Nanobody replacements at the surface of a helix-turn-helix protein

The starting design is a nanobody of 122 residues, modelled against a DNA-binding helix-turn-helix protein from Lachnospiraceae, possibly a single domain of it. Every statement about binding is inferred from computed structures, and nothing is measured. Numbering is sequential along each chain rather than by an antibody scheme.

Target: MYFHYLFSVAQEGLKLTSSEKSIAARVREYVDEHYQEDIGRESLEEILYFDPDYTSRLFKKEMGVSFMTYVIQKRIREARRLLAHTNQPINRIAAWVGYENYSYFTRLFKREVGMTPAEYRAMKRSDRG

Starting design: QVQLQESGGGLVQAGGSLRLSCAASGNISNILTMGWYRQAPGKERELVAGIYGDGITIYADSVKGRFTISRDNAKNTVYLQMNSLKPEDTAVYYCAVNIRLPGSRSGRKSYWGQGTQVTVSS

Predicted complex (target, then binder):
Amino acid sequence: MYFHYLFSVAQEGLKLTSSEKSIAARVREYVDEHYQEDIGRESLEEILYFDPDYTSRLFKKEMGVSFMTYVIQKRIREARRLLAHTNQPINRIAAWVGYENYSYFTRLFKREVGMTPAEYRAMKRSDRG
Amino acid sequence: QVQLQESGGGLVQAGGSLRLSCAASGNISNILTMGWYRQAPGKERELVAGIYGDGITIYADSVKGRFTISRDNAKNTVYLQMNSLKPEDTAVYYCAVNIRLPGSRSGRKSYWGQGTQVTVSS
Repeated sequence: MYFHYLFSVAQEGLKLTSSEKSIAARVREYVDEHYQEDIGRESLEEILYFDPDYTSRLFKKEMGVSFMTYVIQKRIREARRLLAHTNQPINRIAAWVGYENYSYFTRLFKREVGMTPAEYRAMKRSDRG
Repeated sequence: QVQLQESGGGLVQAGGSLRLSCAASGNISNILTMGWYRQAPGKERELVAGIYGDGITIYADSVKGRFTISRDNAKNTVYLQMNSLKPEDTAVYYCAVNIRLPGSRSGRKSYWGQGTQVTVSS
């Protein structure tokens, strides 16, 4: 539904609906569907059709974090969900959210969340009782 | 490029069953994952079930034992058999595929279907 809404707005006379969405909202919606991809700053050019440097600065001004930090945060949020709500091995969860290097994913997760994926899962399973 | 078409949604009574299909266009190679997500009004999109390229499956705890994901490689189609449906399963269901880009160790491309509505009445 969400990407259908965006696509429909782009095709059907968009000024009212598109003008109501911030650049940050359009980037967030893109990242929601593409965070598993090999995303770089050039992805902003595809989303917004503007110079990547300008778009990156505008996104950071509106969101308070860089575009690439936001992508990492989205991937980590999705990994947290999978850790809490599935029994999949951690290396499989890393691959699912877009990380082929398990050791890198584990270090990144610990940096962003404050604990390892295994510790996080143990905590969330204890909370669920 | 890959295009995905979902079908099989609809209205069903609680306790009923539906089978969703997701047909992919063309010959899909280098598949990393295929899966089903759902999004209810006012909620974030969540993974329901998925299949890795090697055939290993993943299920959300909320659907495990009720839903079964399967794949027909000859038809480039993934299925979601949904049994014992509950009103809380009501959502738009989306099919998604991730492939490995040729010549890249880590390159990925994501494709999404347009979604199919599933409504479970009590």

The binder gathers Thr33 of CDR1, framework Tyr37 and Leu47, and Tyr52 and Ile58 of CDR2 around the target's helical Trp96. CDR2 also meets Arg92 on that helix and the loop at Thr86 and Gln88. CDR3 lies along the target's Gln36, Glu37 and Glu100, while the framework reaches Glu33, Arg81 and His85. Each trial changes one binder residue in the incumbent, the best design so far.

The first trial is Ile58Met, in CDR2, where isoleucine packs on the target's Thr86, Gln88 and Trp96. Predicted binding goes up. Methionine touches the same residues, so the contacts alone do not explain the gain, though its flexible, unbranched chain may fit them more comfortably. Met58 is carried forward.

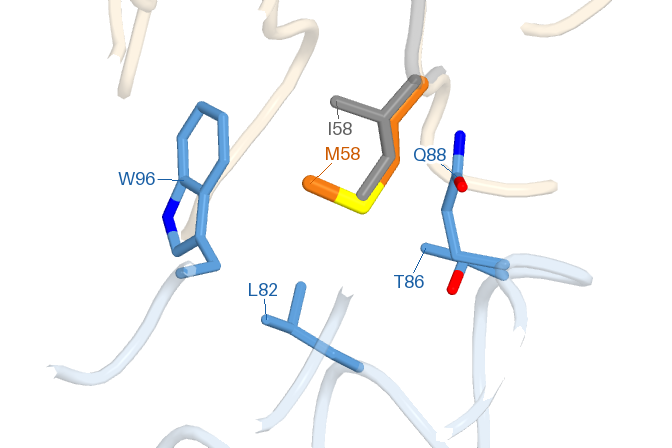
Ile58Met beside the target's Leu82, Thr86, Gln88 and Trp96, with the old side chain gray, the new one orange and target residues blue. Only one of the repeated predictions is pictured each time, with dashes for its possible hydrogen bonds; the description keeps to bonds found in a majority of the models.

Tyr52Asp replaces a CDR2 tyrosine that packs on the target's Arg92 and Trp96 and hydrogen-bonds to the Arg92 backbone. It appears highly detrimental to predicted binding. The model finds no reliable pose. A negative charge near arginine looks attractive, but aspartate probably lacks the reach and surface to stand in for the ring.

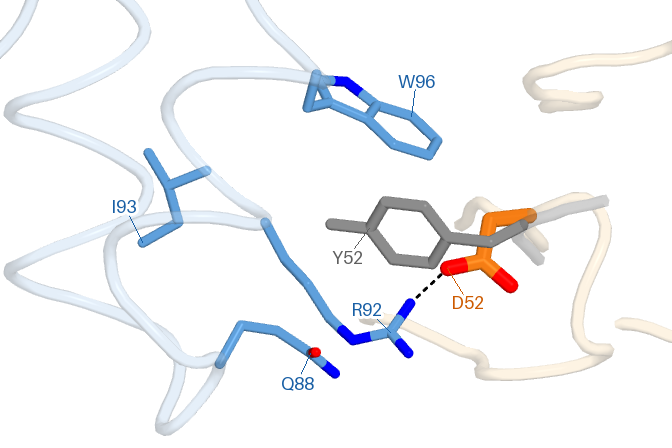
Tyr52Asp with the target's Gln88, Arg92, Ile93 and Trp96.

Ser110Lys alters CDR3, where serine rests against the target's Glu37 and makes a backbone hydrogen bond to it. With lysine swapped in, the design ends up a much weaker binder in the model. Its placement becomes uncertain. Despite the complementary charge, a long side chain may crowd this close approach.

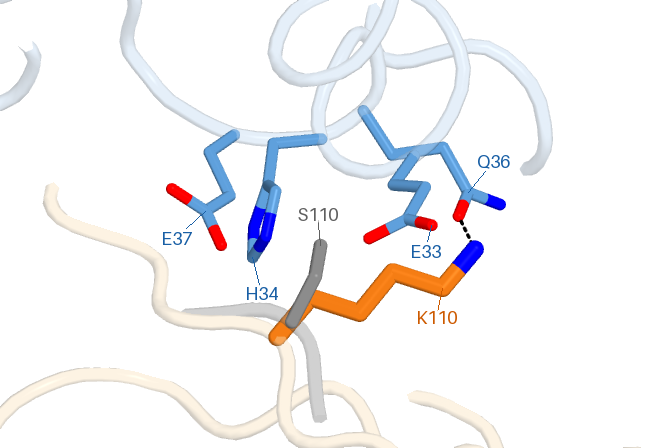
Ser110Lys with the target's Glu33, His34, Gln36 and Glu37.

Met58Arg changes the methionine lying against the target's Thr86, Gln88 and Trp96. With it in place, computed binding is far weaker than for the incumbent. No convincing complex forms, plausibly because a charged group is costly to bury where two nonpolar side chains fit.

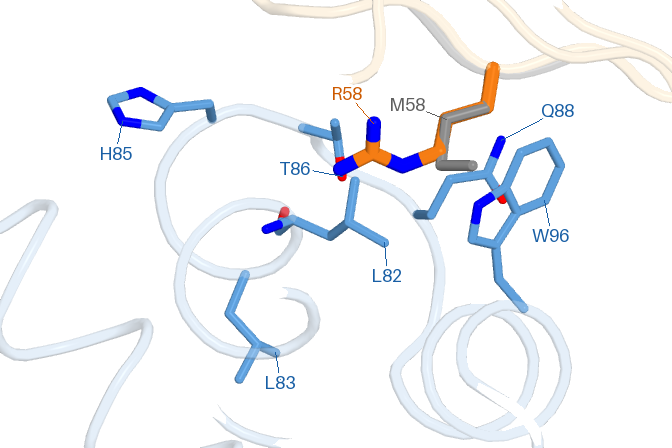
Met58Arg, laid onto the earlier design's pose, near the target's Leu82, Thr86, Gln88 and Trp96.

Tyr52Leu puts an aliphatic side chain in place of the ring touching the target's Arg92 and Trp96. Predicted binding drops sharply. The binder has no settled position, suggesting that hydrophobicity cannot make up for the flat ring and its hydrogen bond.

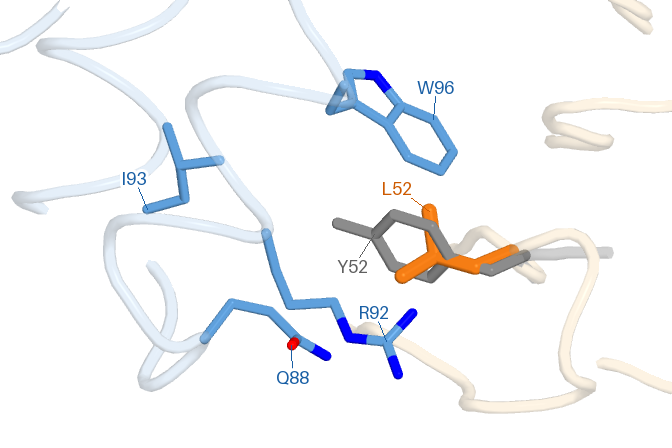
Tyr52Leu, overlaid on the earlier design's pose, with the target's Gln88, Arg92, Ile93 and Trp96.

Tyr52Val shortens the same contact with the target's Arg92 and Trp96. It looks severely harmful to modelled binding. The pose is again unreliable, and valine likely leaves much of the ring's space empty.

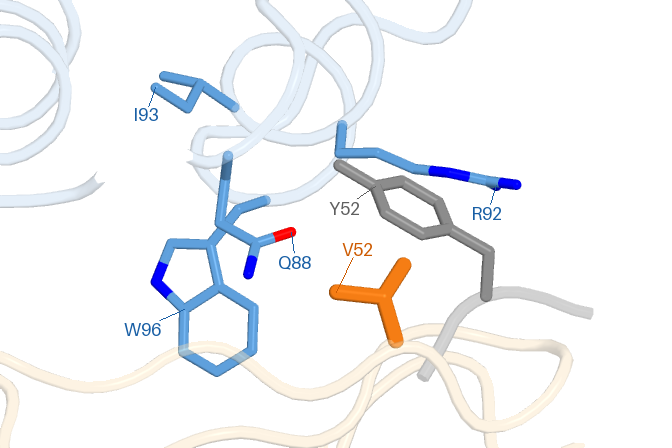
Tyr52Val beside the target's Gln88, Arg92, Ile93 and Trp96.

Ser110Gly removes the side chain that rests on the target's Glu37. The swap yields a weaker predicted binder. The backbone hydrogen bond survives but the packing is lost, and glycine may also loosen the loop.

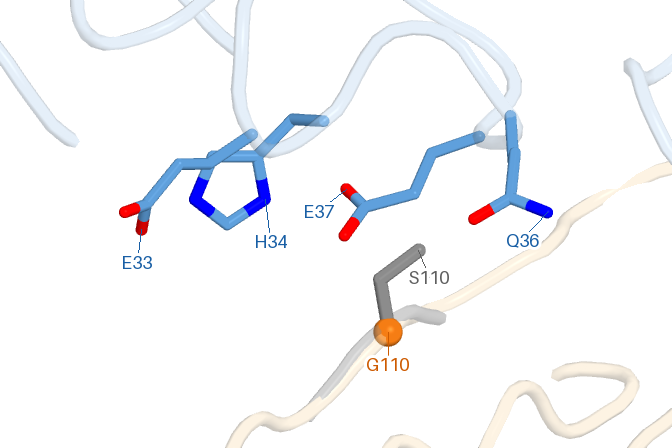
Ser110Gly near the target's Glu33, His34, Gln36 and Glu37.

Thr57Ile changes a CDR2 residue whose only contact is a backbone hydrogen bond to the target's Gln88. With isoleucine in place, expected binding is about the same as for the incumbent. The bond persists, as suits a contact that does not use the side chain. Thr57 stays.

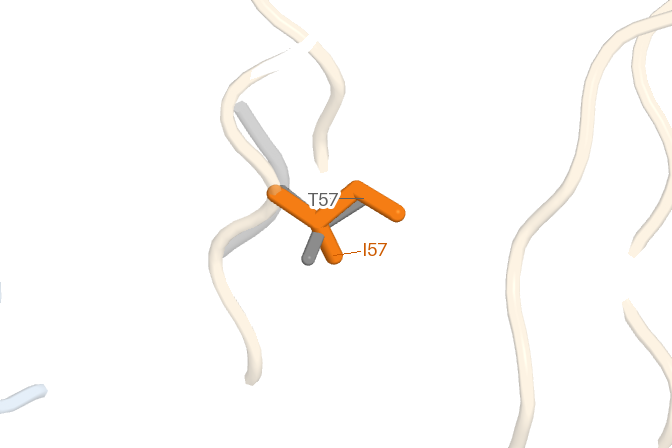
Thr57Ile, with no target residue close enough to be drawn.

Tyr52Met offers a flexible chain where the tyrosine meets the target's Arg92 and Trp96. Computed binding falls steeply. No dependable pose emerges, probably because methionine supplies neither a broad face nor a hydroxyl.

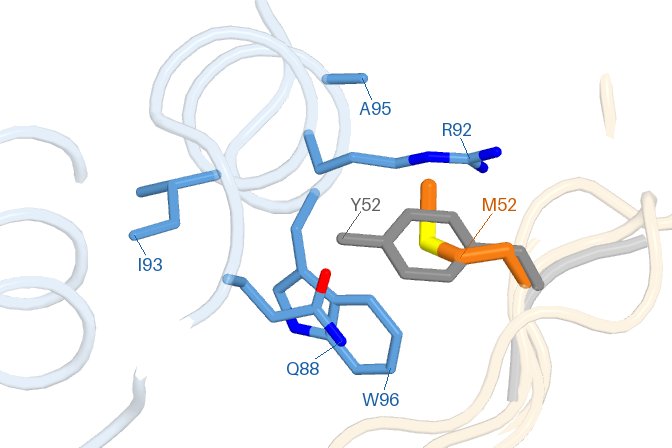
Tyr52Met, set on the earlier design's pose, with the target's Gln88, Arg92, Ile93, Ala95 and Trp96.

Asp54Trp replaces the CDR2 aspartate that forms a salt bridge with the target's Arg92. It appears very damaging to predicted binding. The model cannot place the binder with confidence. Tryptophan can stack on arginine, but here the lost charge, the added bulk or both seem to matter more.

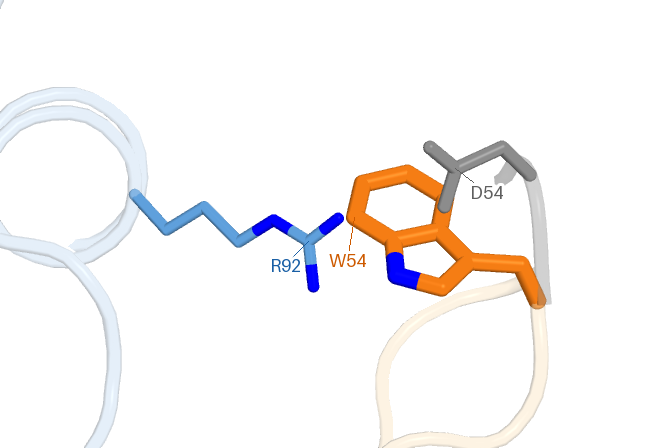
Asp54Trp beside the target's Arg92.

Ser110Ala takes just the hydroxyl from the serine that packs on and backbone-bonds to the target's Glu37. The result is a much weaker binder in the model. Both contacts remain, so they do not account for the loss. The hydroxyl may support the local conformation, although that leaves unexplained why alanine fares worse than glycine.

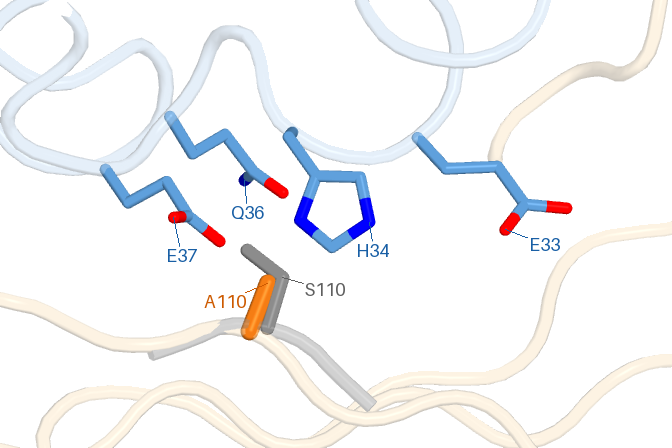
Ser110Ala with the target's Glu33, His34, Gln36 and Glu37.

Ile56Asp changes a CDR2 isoleucine that packs on the target's Arg92. With it in place, predicted binding is stronger than for the incumbent. Aspartate keeps the packing and adds a salt bridge to Arg92 alongside that of the binder's Asp54, the likely source of the gain. Elsewhere, the binder's Thr57 loses its bond to Gln88, and its Glu44 no longer sits close to the target's like-charged Glu78. Asp56 joins Met58 in the incumbent.

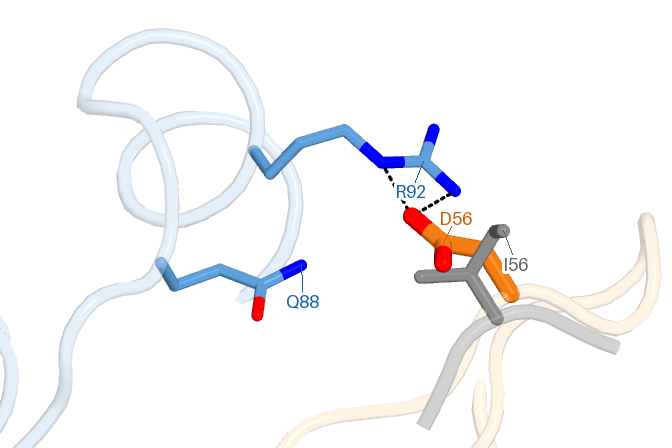
Ile56Asp near the target's Gln88 and Arg92.

Tyr52Arg brings a positive charge to the site where tyrosine contacts the target's Arg92 and Trp96. Modelled binding goes down a long way. No stable placement is found. Beyond the loss of the ring, repulsion from Arg92 may contribute.

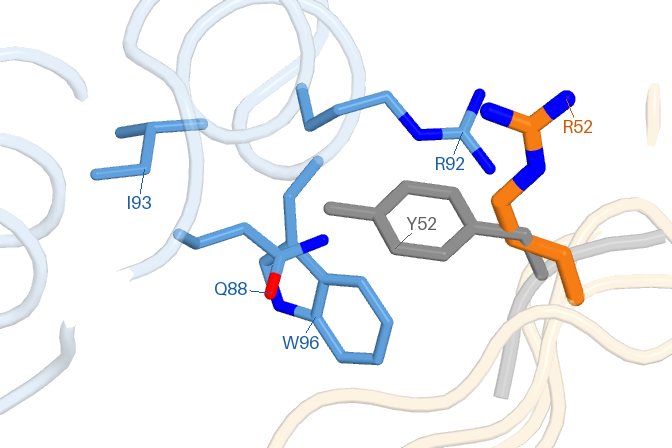
Tyr52Arg, laid over the earlier design's pose, with the target's Gln88, Arg92, Ile93 and Trp96.

Tyr52Trp enlarges the ring lying on the target's Arg92 and Trp96. It appears detrimental to predicted binding, though less so than the other replacements here. Tryptophan packs on both residues and on Gln88, but loses the hydrogen bond to the Arg92 backbone. The binder's Thr57 regains its bond to Gln88, while its Glu44 stops packing on Arg81. An aromatic face seems to preserve the pose, with tyrosine's size and hydroxyl suiting it best.

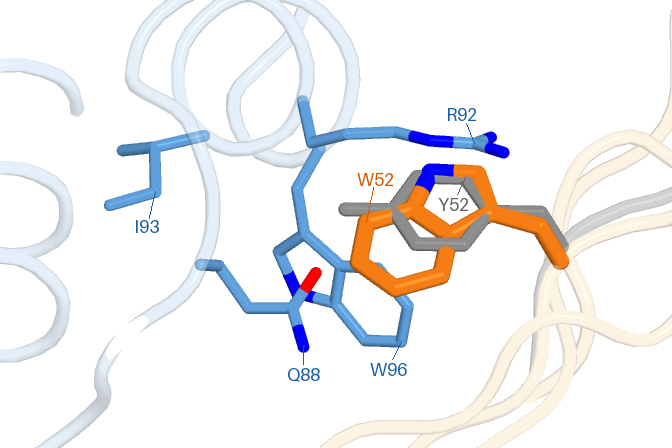
Tyr52Trp against the target's Gln88, Arg92, Ile93 and Trp96.

Ser106Thr adds a methyl group to a CDR3 residue that only grazes the target's Asp38. With threonine swapped in, the design is expected to bind much like the incumbent. The contact remains marginal, presumably too peripheral for so small a change to count. Ser106 is kept.

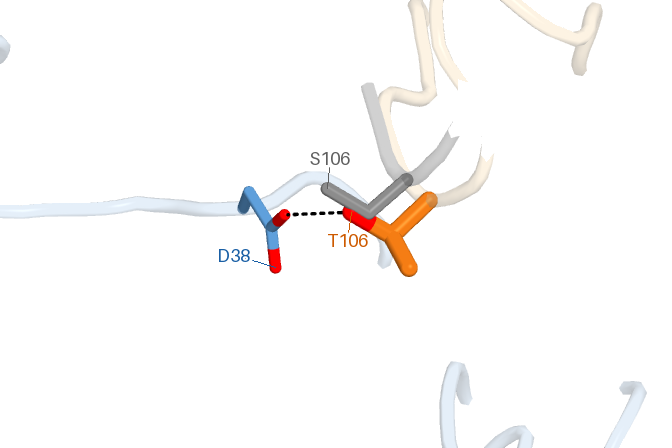
Ser106Thr near the target's Asp38.

Arg100Ile replaces a CDR3 arginine that is salt-bridged to the target's Glu100. With it in place, computed binding is weaker than for the incumbent. Isoleucine makes no lasting contact with the target. The binder's Arg108 picks up packing on Glu37 and Asp38, and its Lys109 pairs with the target's Glu46, but these apparently do not repay the lost bridge.

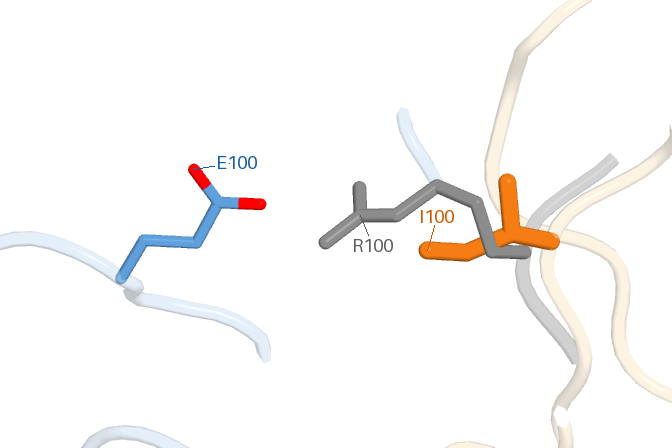
The binder's Arg100Ile beside the target's Glu100.

Gly50His adds a side chain at a CDR2 position that just brushes the target's Trp96. Predicted binding falls heavily. The complex has no trustworthy pose, suggesting that glycine leaves room Trp96 needs and that histidine intrudes on it.

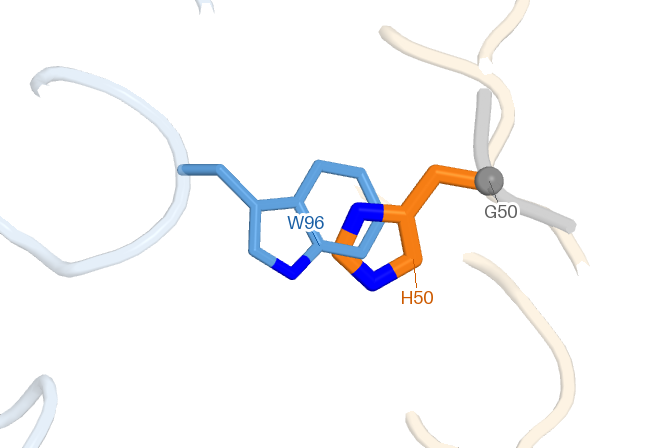
Gly50His, placed on the earlier design's pose, beside the target's Trp96.

Arg108Phe replaces a CDR3 arginine that packs on the target's Gln36 and Gly98 and forms a salt bridge with Glu100. It looks strongly detrimental to modelled binding. The binder's position is left unresolved. A rigid, neutral ring cannot pair with the glutamate and may fit poorly against these loops.

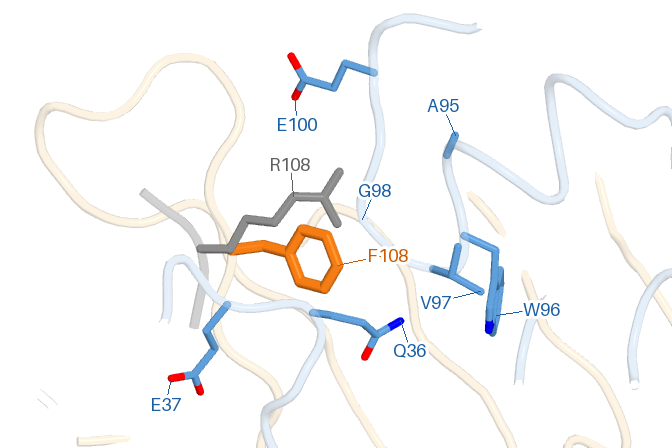
Arg108Phe, superposed on the earlier design's pose, near the target's Gln36, Glu37, Trp96, Gly98 and Glu100.

The best design overall carries Ile56Asp + Ile58Met. It is predicted to bind far better than the start, with a confidently modelled interface.

Final design: QVQLQESGGGLVQAGGSLRLSCAASGNISNILTMGWYRQAPGKERELVAGIYGDGDTMYADSVKGRFTISRDNAKNTVYLQMNSLKPEDTAVYYCAVNIRLPGSRSGRKSYWGQGTQVTVSS

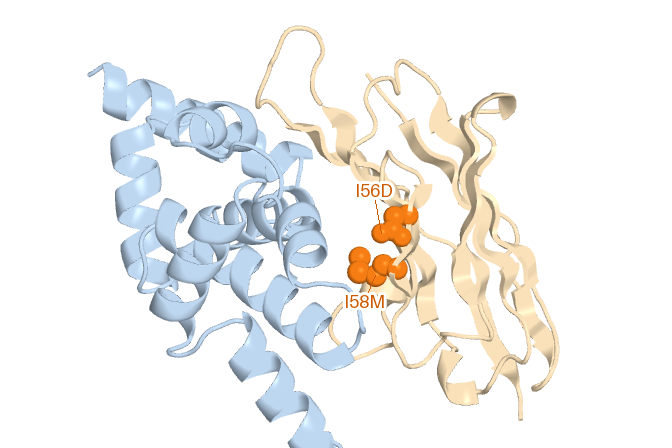
The whole final complex, with the target pale blue, the binder pale orange and the side chains that differ from the start as orange spheres.

The predictions favor a binder that wraps the target's Trp96 closely and matches the charges on either side. Around Trp96, they prefer tyrosine at binder position 52, nonpolar methionine at 58 and side-chain-free glycine at 50. The target's Arg92 is best met by aspartates at 54 and 56, and its Glu100 by arginines at 100 and 108. Against Glu37, serine at 110 outperforms every alternative tried. Positions 57 and 106 each tolerate the one replacement tested, while the contacts from Thr33, Asn98 and the framework persist but remain untested.

The predictions argue against non-aromatic residues or a larger ring at 52, bulk at 50, arginine at 58, and trading salt bridges for hydrophobic side chains. A nearby opposite charge is not sufficient reason for a replacement: it helps in the model at 56, where the packing survives, but does harm at 52 and 110, where the original side chain's fit seems to matter more.